Interviewer: One phenylalanine stands out on this phage protein from Bacillota: it sits in a loop, between an aspartate and a methionine, where an antibody can reach it. Here are the two sequences.

Target: MEVEKVLIIDELAQDFMHTPKVEQRGRDYILMFDFESESGSYEWTGITFKDVAKYRHTPDNMVNEDMLKAYNAVGIVKMSNWLKEESPIKNDKTYYNHYLIYFDGFGAYEFLGTNFIKGLNL
Starting antibody, VH then VL: VH: EVQLVESGGGLVQPGGSLRLSCAASGFTFSDYIIHWVRQAPGKGLEWVASIKINNGIASYADSVKGRFTISADTSKNTAYLQMNSLRAEDTAVYYCARFPRPYLGLDKKDYWGQGTLVTVSS VL: DIQMTQSPSSLSASVGDRVTITCRASQSISKDVAWYQQKPGKAPKLLIYSARKLQSGVPSRFSGSRSGTDFTLTISSLQPEDFATYYCQQSDALPVTFGQGTKVEIK

Predicted structure:
């Protein structure tokens, strides 16, 4: 399984106090996580994945070597079997990606979606 | 109190084998990643291998891949470095280390063993 | 692999001088960069983690900073006990890599 880092996320290289949280908002999923800011206080940020067909979480003790390749980043899984198997239904030119984010200690979070935006869109 | 103690170093012929041990105490072993770092006489630090204890995933520097194997025995709180097909350039002090993991409020300190000398010489 | 190019390889300075050591990453990486001090015959000791965060028990004269791919360790007023070799380290990606080291000598 080949993983390409598509966005480096400095907040992932910081201390986390809480388990990452996932909320569904319509067709979108918001992955939220805290981090230790420069001042030492804990702040929240997130990533919104657009038009998500499927979501899954793998606990940290169940991750595989390939999932670790997304460390400190949003990754795209190339030639994804999961994306191929799910074959999201389409009637247009919408491209789906298999997104992967690894949180050391909390495991892997994966989304079959069309795009992502860094930041909280609450 | 956190301690890491290496053992198993010594003099070995080229092509020979050694097994290093890293006995850990004072922390929950399965929560961490154990690293081996070596330093040749008069040279800088070189990362050799790591193991994610909670699931056994191992990683290696290219210089040792295929020759060295890192493993762990959680029942003994001990990590191992099996070194095969040793070469003169493997001569070094070998440290085991626990790098900081600054999330979940875990201890942010690094811990290193005292080092064990491996000499590869005919 | 991510190379950490550390400079200078050595320097001489007087007590009280400001000392600056730089590591450049070979590509864009996160803030997962550390600085270590090592004295002869001893294991390395962590000074700075996450590019800028001072480890507990380390004197405040040590500081770290980042500008793009350049990471810097600064000693604001060099003390006799700071005579050592310093290494940067990235843990952003495997393999973990260290800079080549900077030997700090007191004049």
């Amino acid at each position: 399984m080949e993983v390409e880092k598509v966005l480096i996320i400095d907040e992932l290289a910081q201390d986390f106090m809480h388990t990452p949280k996932v909320e569904q908002r319509g067709r979108d999923y918001i992955l939220m996580f805290d981090f230790e800011s420069e001042s030492g206080s804990y702040e929240w940020t997130g990533i919104t994945f657009k038009d998500v067909a499927k979501y899954r979480h793998t606990p940290d003790n169940m991750v595989n070597e390939d999932m670790l390749k997304a460390y400190n980043a949003v990754g795209i899984v190339k030639m994804s079997n999961w994306l191929k198997e799910e074959s999201p239904i389409k009637n247009d030119k919408t491209y789906y990606n298999h997104y992967l984010i690894y949180f050391d200690g909390f495991g892997a979070y994966e989304f079959l979606g069309t795009n992502f935006i860094k930041g909280l869109n609450l | 109190e956190v301690q890491l103690v290496e053992s198993g170093g010594g003099l070995v012929q080229p092509g020979g084998s050694l097994r290093l041990s890293c006995a850990a105490s004072g922390f929950t072993f399965s929560d961490y990643i154990i690293h081996w770092v070596r330093q040749a006489p008069g040279k800088g630090l070189e990362w050799v291998a790591s193991i994610k204890i909670n699931n056994g995933i191992a990683s290696y520097a290219d210089s040792v891949k295929g020759r060295f194997t890192i493993s762990a025995d959680t029942s003994k709180n001990t990590a191992y470095l099996q070194m095969n097909s040793l070469r003169a350039e493997d001569t070094a002090v070998y440290y085991c280390a626990r790098f900081p993991r600054p999330y979940l409020g875990l201890d942010k300190k690094d811990y290193w063993g005292q080092g064990t000398l491996v000499t590869v010489s005919s | 692999d991510i190379q950490m190019t550390q400079s200078p390889s050595s320097l001489s300075a007087s007590v009280g001088d400001r000392v600056t050591i730089t590591c450049r990453a070979s590509q864009s990486i996160s803030k997962d960069v550390a600085w270590y001090q090592q004295k002869p015959g001893k294991a390395p000791k962590l000074l700075i983690y996450s590019a800028r965060k001072l480890q507990s028990g380390v004197p405040s004269r040590f500081s770290g900073s980042r500008s793009g791919t350049d990471f810097t360790l600064t000693i604001s007023s060099l003390q006799p006990e700071d005579f050592a070799t310093y290494y940067c380290q990235q843990s952003d990606a495997l393999p973990v890599t260290f800079g080549q080291g900077t030997k700090v000598e007191i004049k």

What surrounds that phenylalanine?

Designer: It is Phe16, between Asp15 and Met17. H:Tyr103 packs against it, and the backbone of H:Leu104 pairs with its backbone. Acidic residues lie around it: Asp10, Asp15, Glu36, Glu38, Asp60 and Asp104. Residues with H: or L: belong to the antibody, those without a prefix to the target, and numbering runs straight along each chain. Nothing here is measured: the structures are models, and every verdict on binding is computed from how a structure predictor rates the interface.

Interviewer: The starting design is the first template. The first candidate carries H:Pro102Lys, in CDR-H3. What happens?

Designer: Predicted affinity is much higher, so this becomes the template. H:Pro102 packs on Asp15 and pairs with its backbone. H:Lys102 instead pairs with the backbone of Phe16, packs on Phe16 and Ala13, and sends its side chain to the backbone of Leu12 and to Tyr71 and Asn72. Its own backbone also bonds to Asp104. Probably the long, polar side chain finds partners that proline cannot.

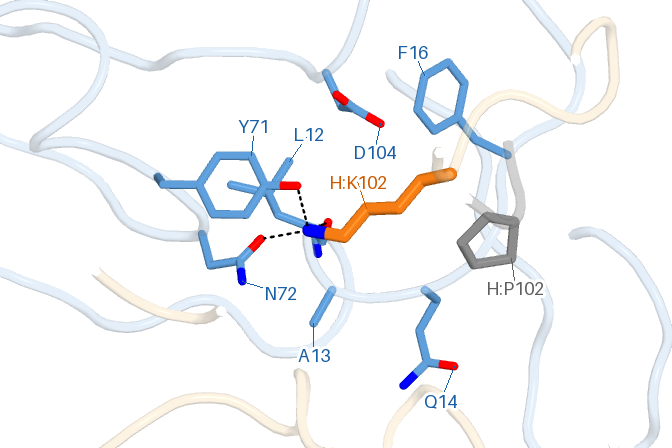
H:Pro102Lys, with the old side chain in gray, the new one in orange and target residues including Leu12, Phe16, Tyr71 and Asn72 in blue. Dashes in these pictures mark polar contacts in a single prediction; a bond that most other predictions lack is treated as absent in the text.

Interviewer: Next, four mutations together: H:Ile57Phe in CDR-H2, L:Ile29Val in CDR-L1, L:Tyr49Phe in the framework and L:Ser91Leu in CDR-L3.

Designer: Predicted affinity is lower, and the template stays. H:Ile57 packs on Val63, Asn64, Glu65 and Leu68, whereas H:Phe57 only grazes Glu65. L:Tyr49 loses a hydrogen bond to Asp15, since phenylalanine has no hydroxyl. Positions 29 and 91 of the light chain touch the target weakly either way. The larger ring may fit poorly at H:57, but the four changes cannot be separated.

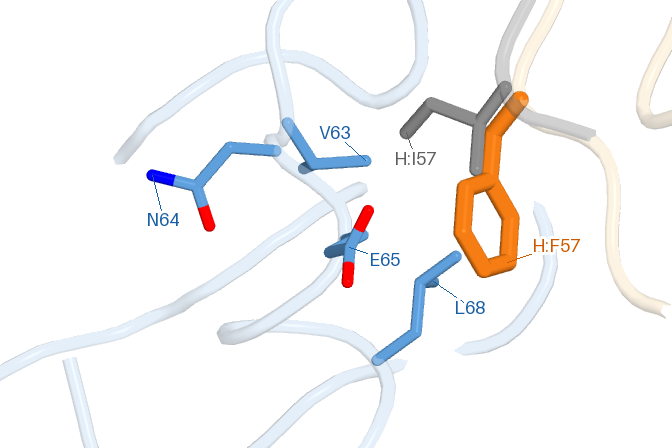
H:Ile57Phe beside target residues Val63, Asn64, Glu65 and Leu68.

Interviewer: Now a single mutation in CDR-L2: L:Arg52Thr.

Designer: Predicted affinity is essentially unchanged, so the template stays. L:Arg52 packs on Glu38 and forms a salt bridge with it; L:Thr52 keeps only a hydrogen bond there. Elsewhere, L:Asp32 gains a bond to Tyr71, while H:Arg101 loses its salt bridge with Asp60. Perhaps Glu38 matters little at this spot, as losing the charge costs nothing visible.

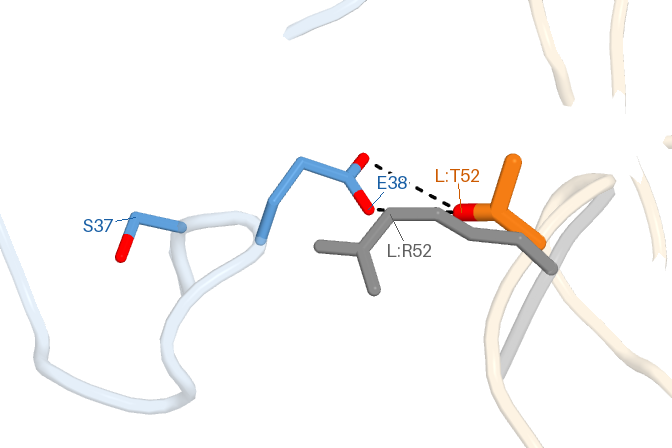
L:Arg52Thr next to target residues Ser37 and Glu38.

Interviewer: And the same position with its charge kept, L:Arg52Lys?

Designer: Again, predicted affinity barely moves, and the template is kept. L:Lys52 holds the salt bridge with Glu38 but loses the packing. That is what one would expect of one positive side chain replacing another.

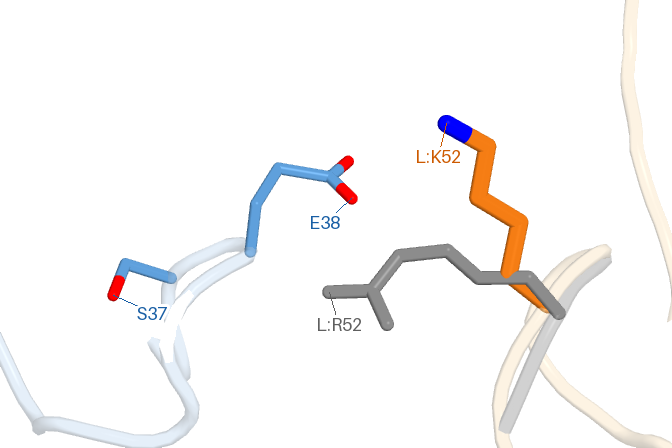
L:Arg52Lys next to target residues Ser37 and Glu38.

Interviewer: The next candidate combines H:Ile57Val in CDR-H2, H:Leu104Pro in CDR-H3, L:Arg52Asn in CDR-L2 and L:Ser91Asn in CDR-L3.

Designer: Predicted affinity is higher, and all four mutations enter the template. H:Val57 still packs on Asn64 and Glu65 but leaves Val63 and Leu68. H:Leu104 gives up its backbone pairing with Phe16, and H:Pro104 packs on Phe16, Met17 and Phe106. L:Asn52 has little contact with Glu38, and L:Asn91 stays at the edge, near Tyr71 and Asn72. The compact, nonpolar proline plausibly suits those greasy neighbors, though no single change can claim the gain.

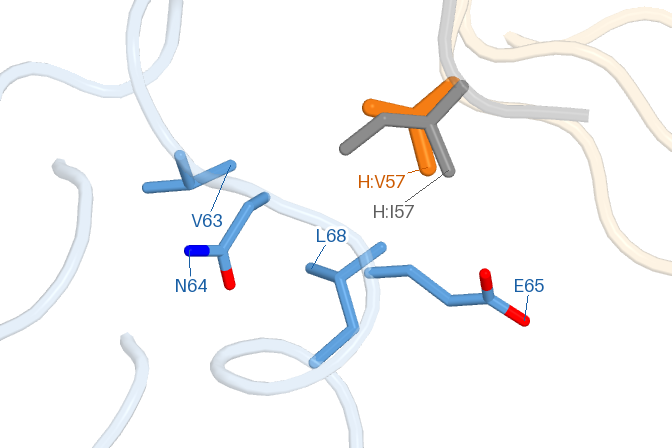
H:Ile57Val beside target residues Val63, Asn64, Glu65 and Leu68.

Interviewer: Then three mutations in CDR-H2, H:Lys52His, H:Asn55Glu and H:Val57Asn, plus H:Lys108Arg in CDR-H3.

Designer: Predicted affinity is much lower, so the template holds. The model no longer settles on a way to dock, which leaves no new contacts to compare. In the template, H:Lys52 forms a salt bridge with Asp60, H:Asn55 packs on Asn61 and bonds to the backbone of Val63, H:Val57 packs on Asn64 and Glu65, and H:Lys108 pairs with Asp15. Weakening the positive charge near Asp60 while adding a negative one is a likely problem, but the blame stays shared.

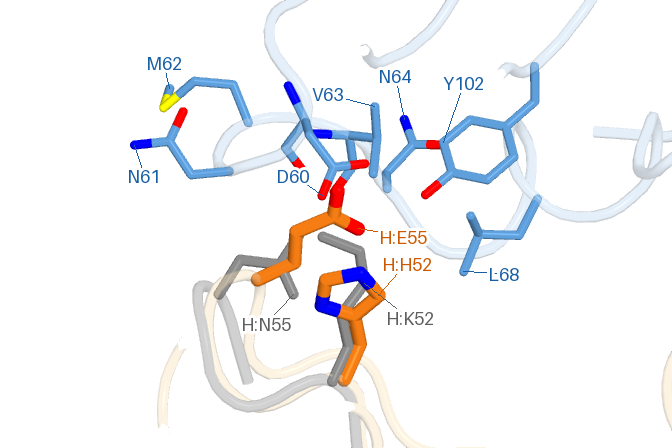
H:Lys52His and H:Asn55Glu laid onto the earlier design's pose, near target residues Asp60, Asn61 and Val63.

Interviewer: A lone mutation in CDR-L3: L:Ala93Leu.

Designer: Predicted affinity is much lower, and the template remains. L:Ala93 lies at the margin of Lys5, and L:Leu93 packs on it more fully. Yet H:Lys102 loses its packing and backbone pairing with Phe16, and H:Lys52 loses a bond to the backbone of Asp60. The bulkier side chain may disturb the fit, so its own extra contact does not pay.

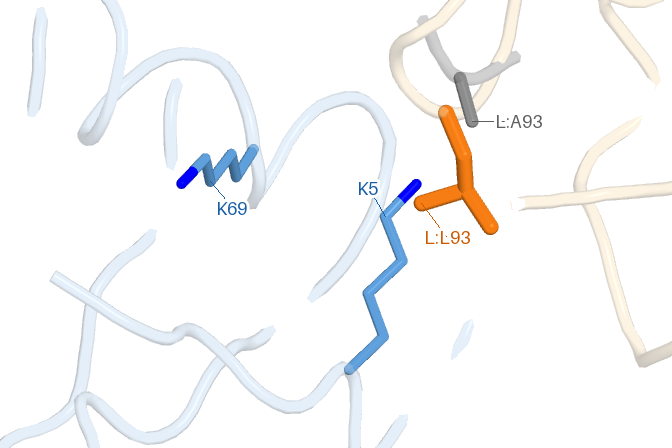
L:Ala93Leu next to target residues Lys5 and Lys69.

Interviewer: Four more at once: H:Asn54Thr in CDR-H2, H:Arg101Leu in CDR-H3, L:Lys31Asn in CDR-L1 and L:Ser50Gly in CDR-L2.

Designer: Predicted affinity is much lower; the template is unchanged, and the docking is again unsettled. The template's H:Asn54 bonds to Asp60, H:Arg101 bridges Asp60 and Asp104, L:Lys31 pairs with Glu38 and packs on Asp10, and L:Ser50 bonds to the backbone of Ala13. Two positive charges vanish opposite acids, a plausible cause that this combination cannot prove.

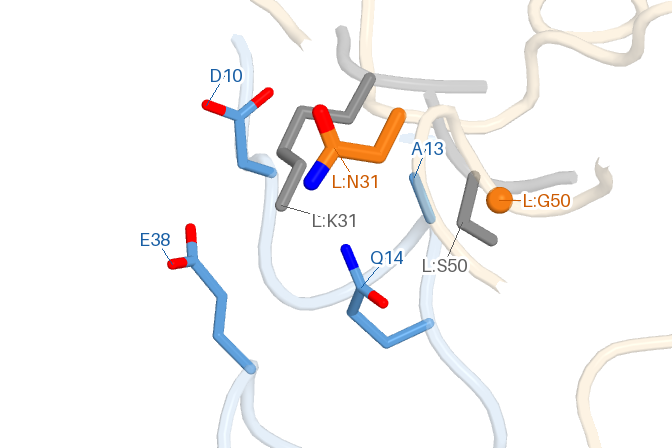
L:Lys31Asn and L:Ser50Gly laid onto the earlier design's pose, near target residues Asp10, Ala13, Gln14 and Glu38.

Interviewer: What about H:Ser30Thr, in CDR-H1?

Designer: Predicted affinity stays about the same, and so does the template. Neither side chain has a steady contact with the target, which fits the lack of effect.

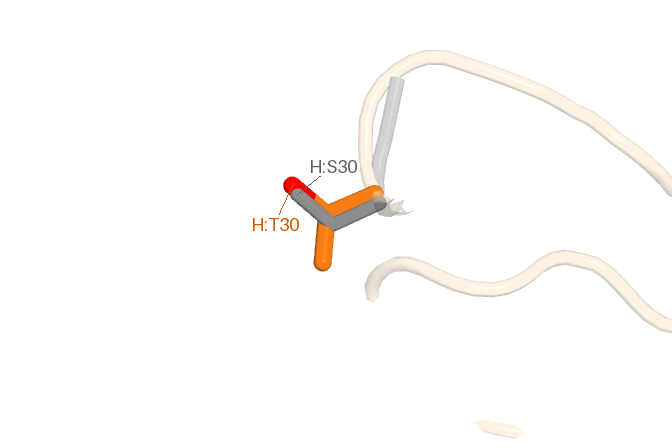
H:Ser30Thr, with no target residue close enough to be drawn.

Interviewer: And L:Asp32Asn, alone in CDR-L1?

Designer: Predicted affinity is much lower, and the template stays. L:Asp32 packs on Ala13 and bonds to Asn72; with L:Asn32 the model finds no dependable docking. The swap removes a negative charge at nearly constant size, so the charge may matter. Still, asparagine can also hydrogen bond, and the contacts do not fully explain so large a drop.

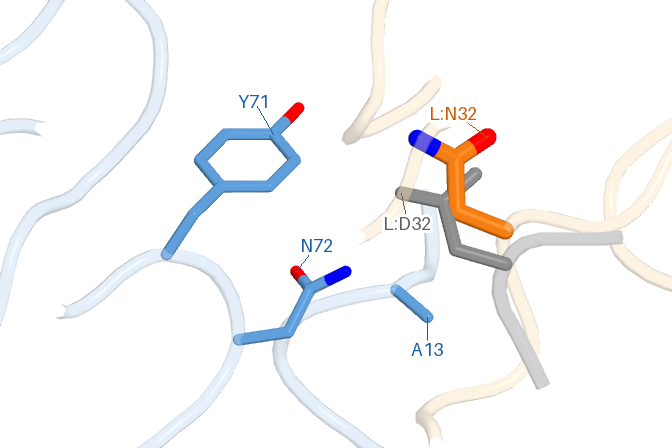
L:Asp32Asn laid onto the earlier design's pose, near target residues Ala13, Tyr71 and Asn72.

Interviewer: Now H:Arg101Gln in CDR-H3, with L:Ser30Asn and L:Lys31Arg in CDR-L1 and L:Ser50Ala in CDR-L2.

Designer: Predicted affinity is much lower, the template stands, and the docking is uncertain. H:Gln101 lacks the charge that pairs with Asp60 and Asp104, and L:Ala50 lacks the hydroxyl that reaches the backbone of Ala13. L:Ser30 normally bonds to Asn72. L:Arg31 keeps its positive charge, so the lost charge at H:101 is the likelier suspect, unproven in this mix.

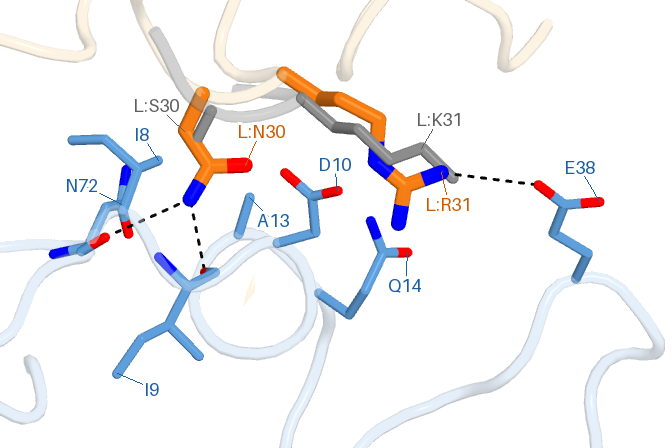
L:Ser30Asn and L:Lys31Arg near target residues including Asp10, Glu38 and Asn72.

Interviewer: Another set: H:Pro104Ile in CDR-H3, with L:Ser28Tyr, L:Ser30Ile and L:Lys31Arg in CDR-L1.

Designer: Predicted affinity is much lower, and the template is kept. No reliable docking emerges. H:Pro104 packs on Phe16, Met17 and Phe106, L:Ser28 lies at the fringe of Ile8, and L:Ser30 bonds to Asn72. Isoleucine cannot make that last bond through its side chain, and three light-chain neighbors grow bulkier together; either could hurt.

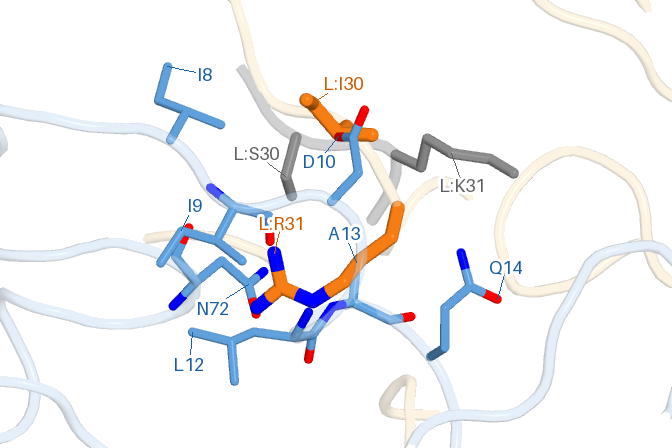
L:Ser30Ile and L:Lys31Arg laid onto the earlier design's pose, near target residues including Asp10, Ala13 and Asn72.

Interviewer: Next, H:Pro104Asp in CDR-H3, L:Ile29Val in CDR-L1, L:Ser50Tyr in CDR-L2 and L:Asp92Glu in CDR-L3.

Designer: Predicted affinity is much lower; the template does not change, and the docking is not trustworthy. H:Asp104 would put a charge among Phe16, Met17 and Phe106, a poor match on polarity. L:Tyr50 is far larger than the serine that bonds to Ala13's backbone, and L:Asp92, which pairs with Lys5 and bonds to Asn72, becomes longer. The contributions cannot be divided.

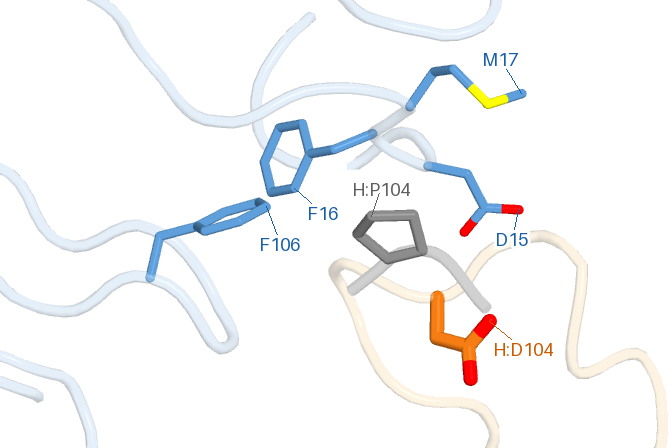
H:Pro104Asp laid onto the earlier design's pose, near target residues Asp15, Phe16, Met17 and Phe106.

Interviewer: And L:Lys31Glu, by itself in CDR-L1?

Designer: Predicted affinity is much lower, and the template stays as it is. L:Lys31 forms a salt bridge with Glu38 and packs on Asp10, where its backbone also bonds. L:Glu31 gives no confident docking. Reversing the charge beside two acids most likely brings repulsion.

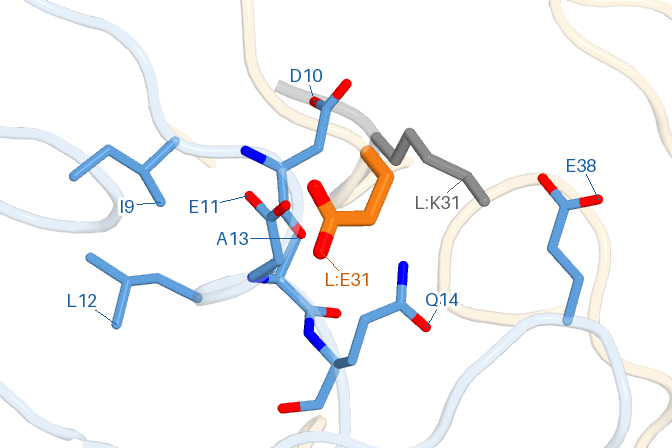
L:Lys31Glu laid onto the earlier design's pose, near target residues including Asp10 and Glu38.

Interviewer: So which design is best overall?

Designer: The template from the H:Ile57Val, H:Leu104Pro, L:Arg52Asn and L:Ser91Asn candidate, which also carries H:Pro102Lys. Its predicted affinity is much higher than the starting design's.

Best design, VH then VL: VH: EVQLVESGGGLVQPGGSLRLSCAASGFTFSDYIIHWVRQAPGKGLEWVASIKINNGVASYADSVKGRFTISADTSKNTAYLQMNSLRAEDTAVYYCARFPRKYPGLDKKDYWGQGTLVTVSS VL: DIQMTQSPSSLSASVGDRVTITCRASQSISKDVAWYQQKPGKAPKLLIYSANKLQSGVPSRFSGSRSGTDFTLTISSLQPEDFATYYCQQNDALPVTFGQGTKVEIK

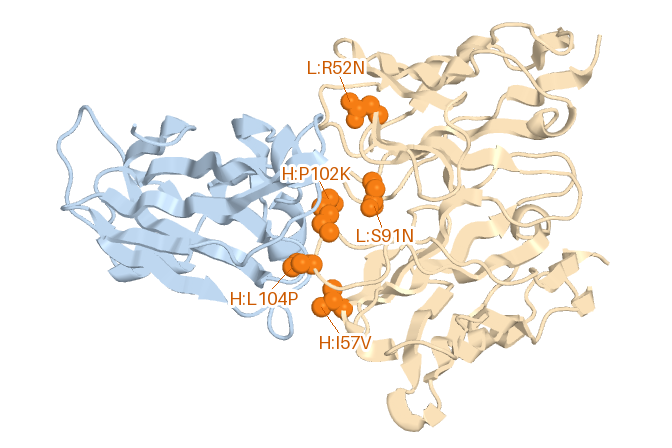
The whole final complex, with the target in pale blue, the binder in pale orange and the side chains that differ from the start as orange spheres.

Interviewer: What does this target want from a binder?

Designer: The predictions favor a lysine at H:102, reaching from Phe16 to Tyr71, and this is the clearest gain. They favor a positive charge at L:31, facing Asp10 and Glu38; glutamate fails alone there, while arginine is untested by itself. L:Asp32 and the small L:Ala93 are also best left alone, as single changes show. H:Lys52 and H:Arg101, opposite Asp60 and Asp104, look worth keeping positive, and L:Ser50 worth keeping as serine, but their replacements were only tried in groups. The same doubt covers valine at H:57 and proline at H:104, where modest, nonpolar side chains appear in the best design. L:52 is tolerant, and H:30 accepts threonine. What to avoid is negative charge facing the target's acids, and added bulk at L:93.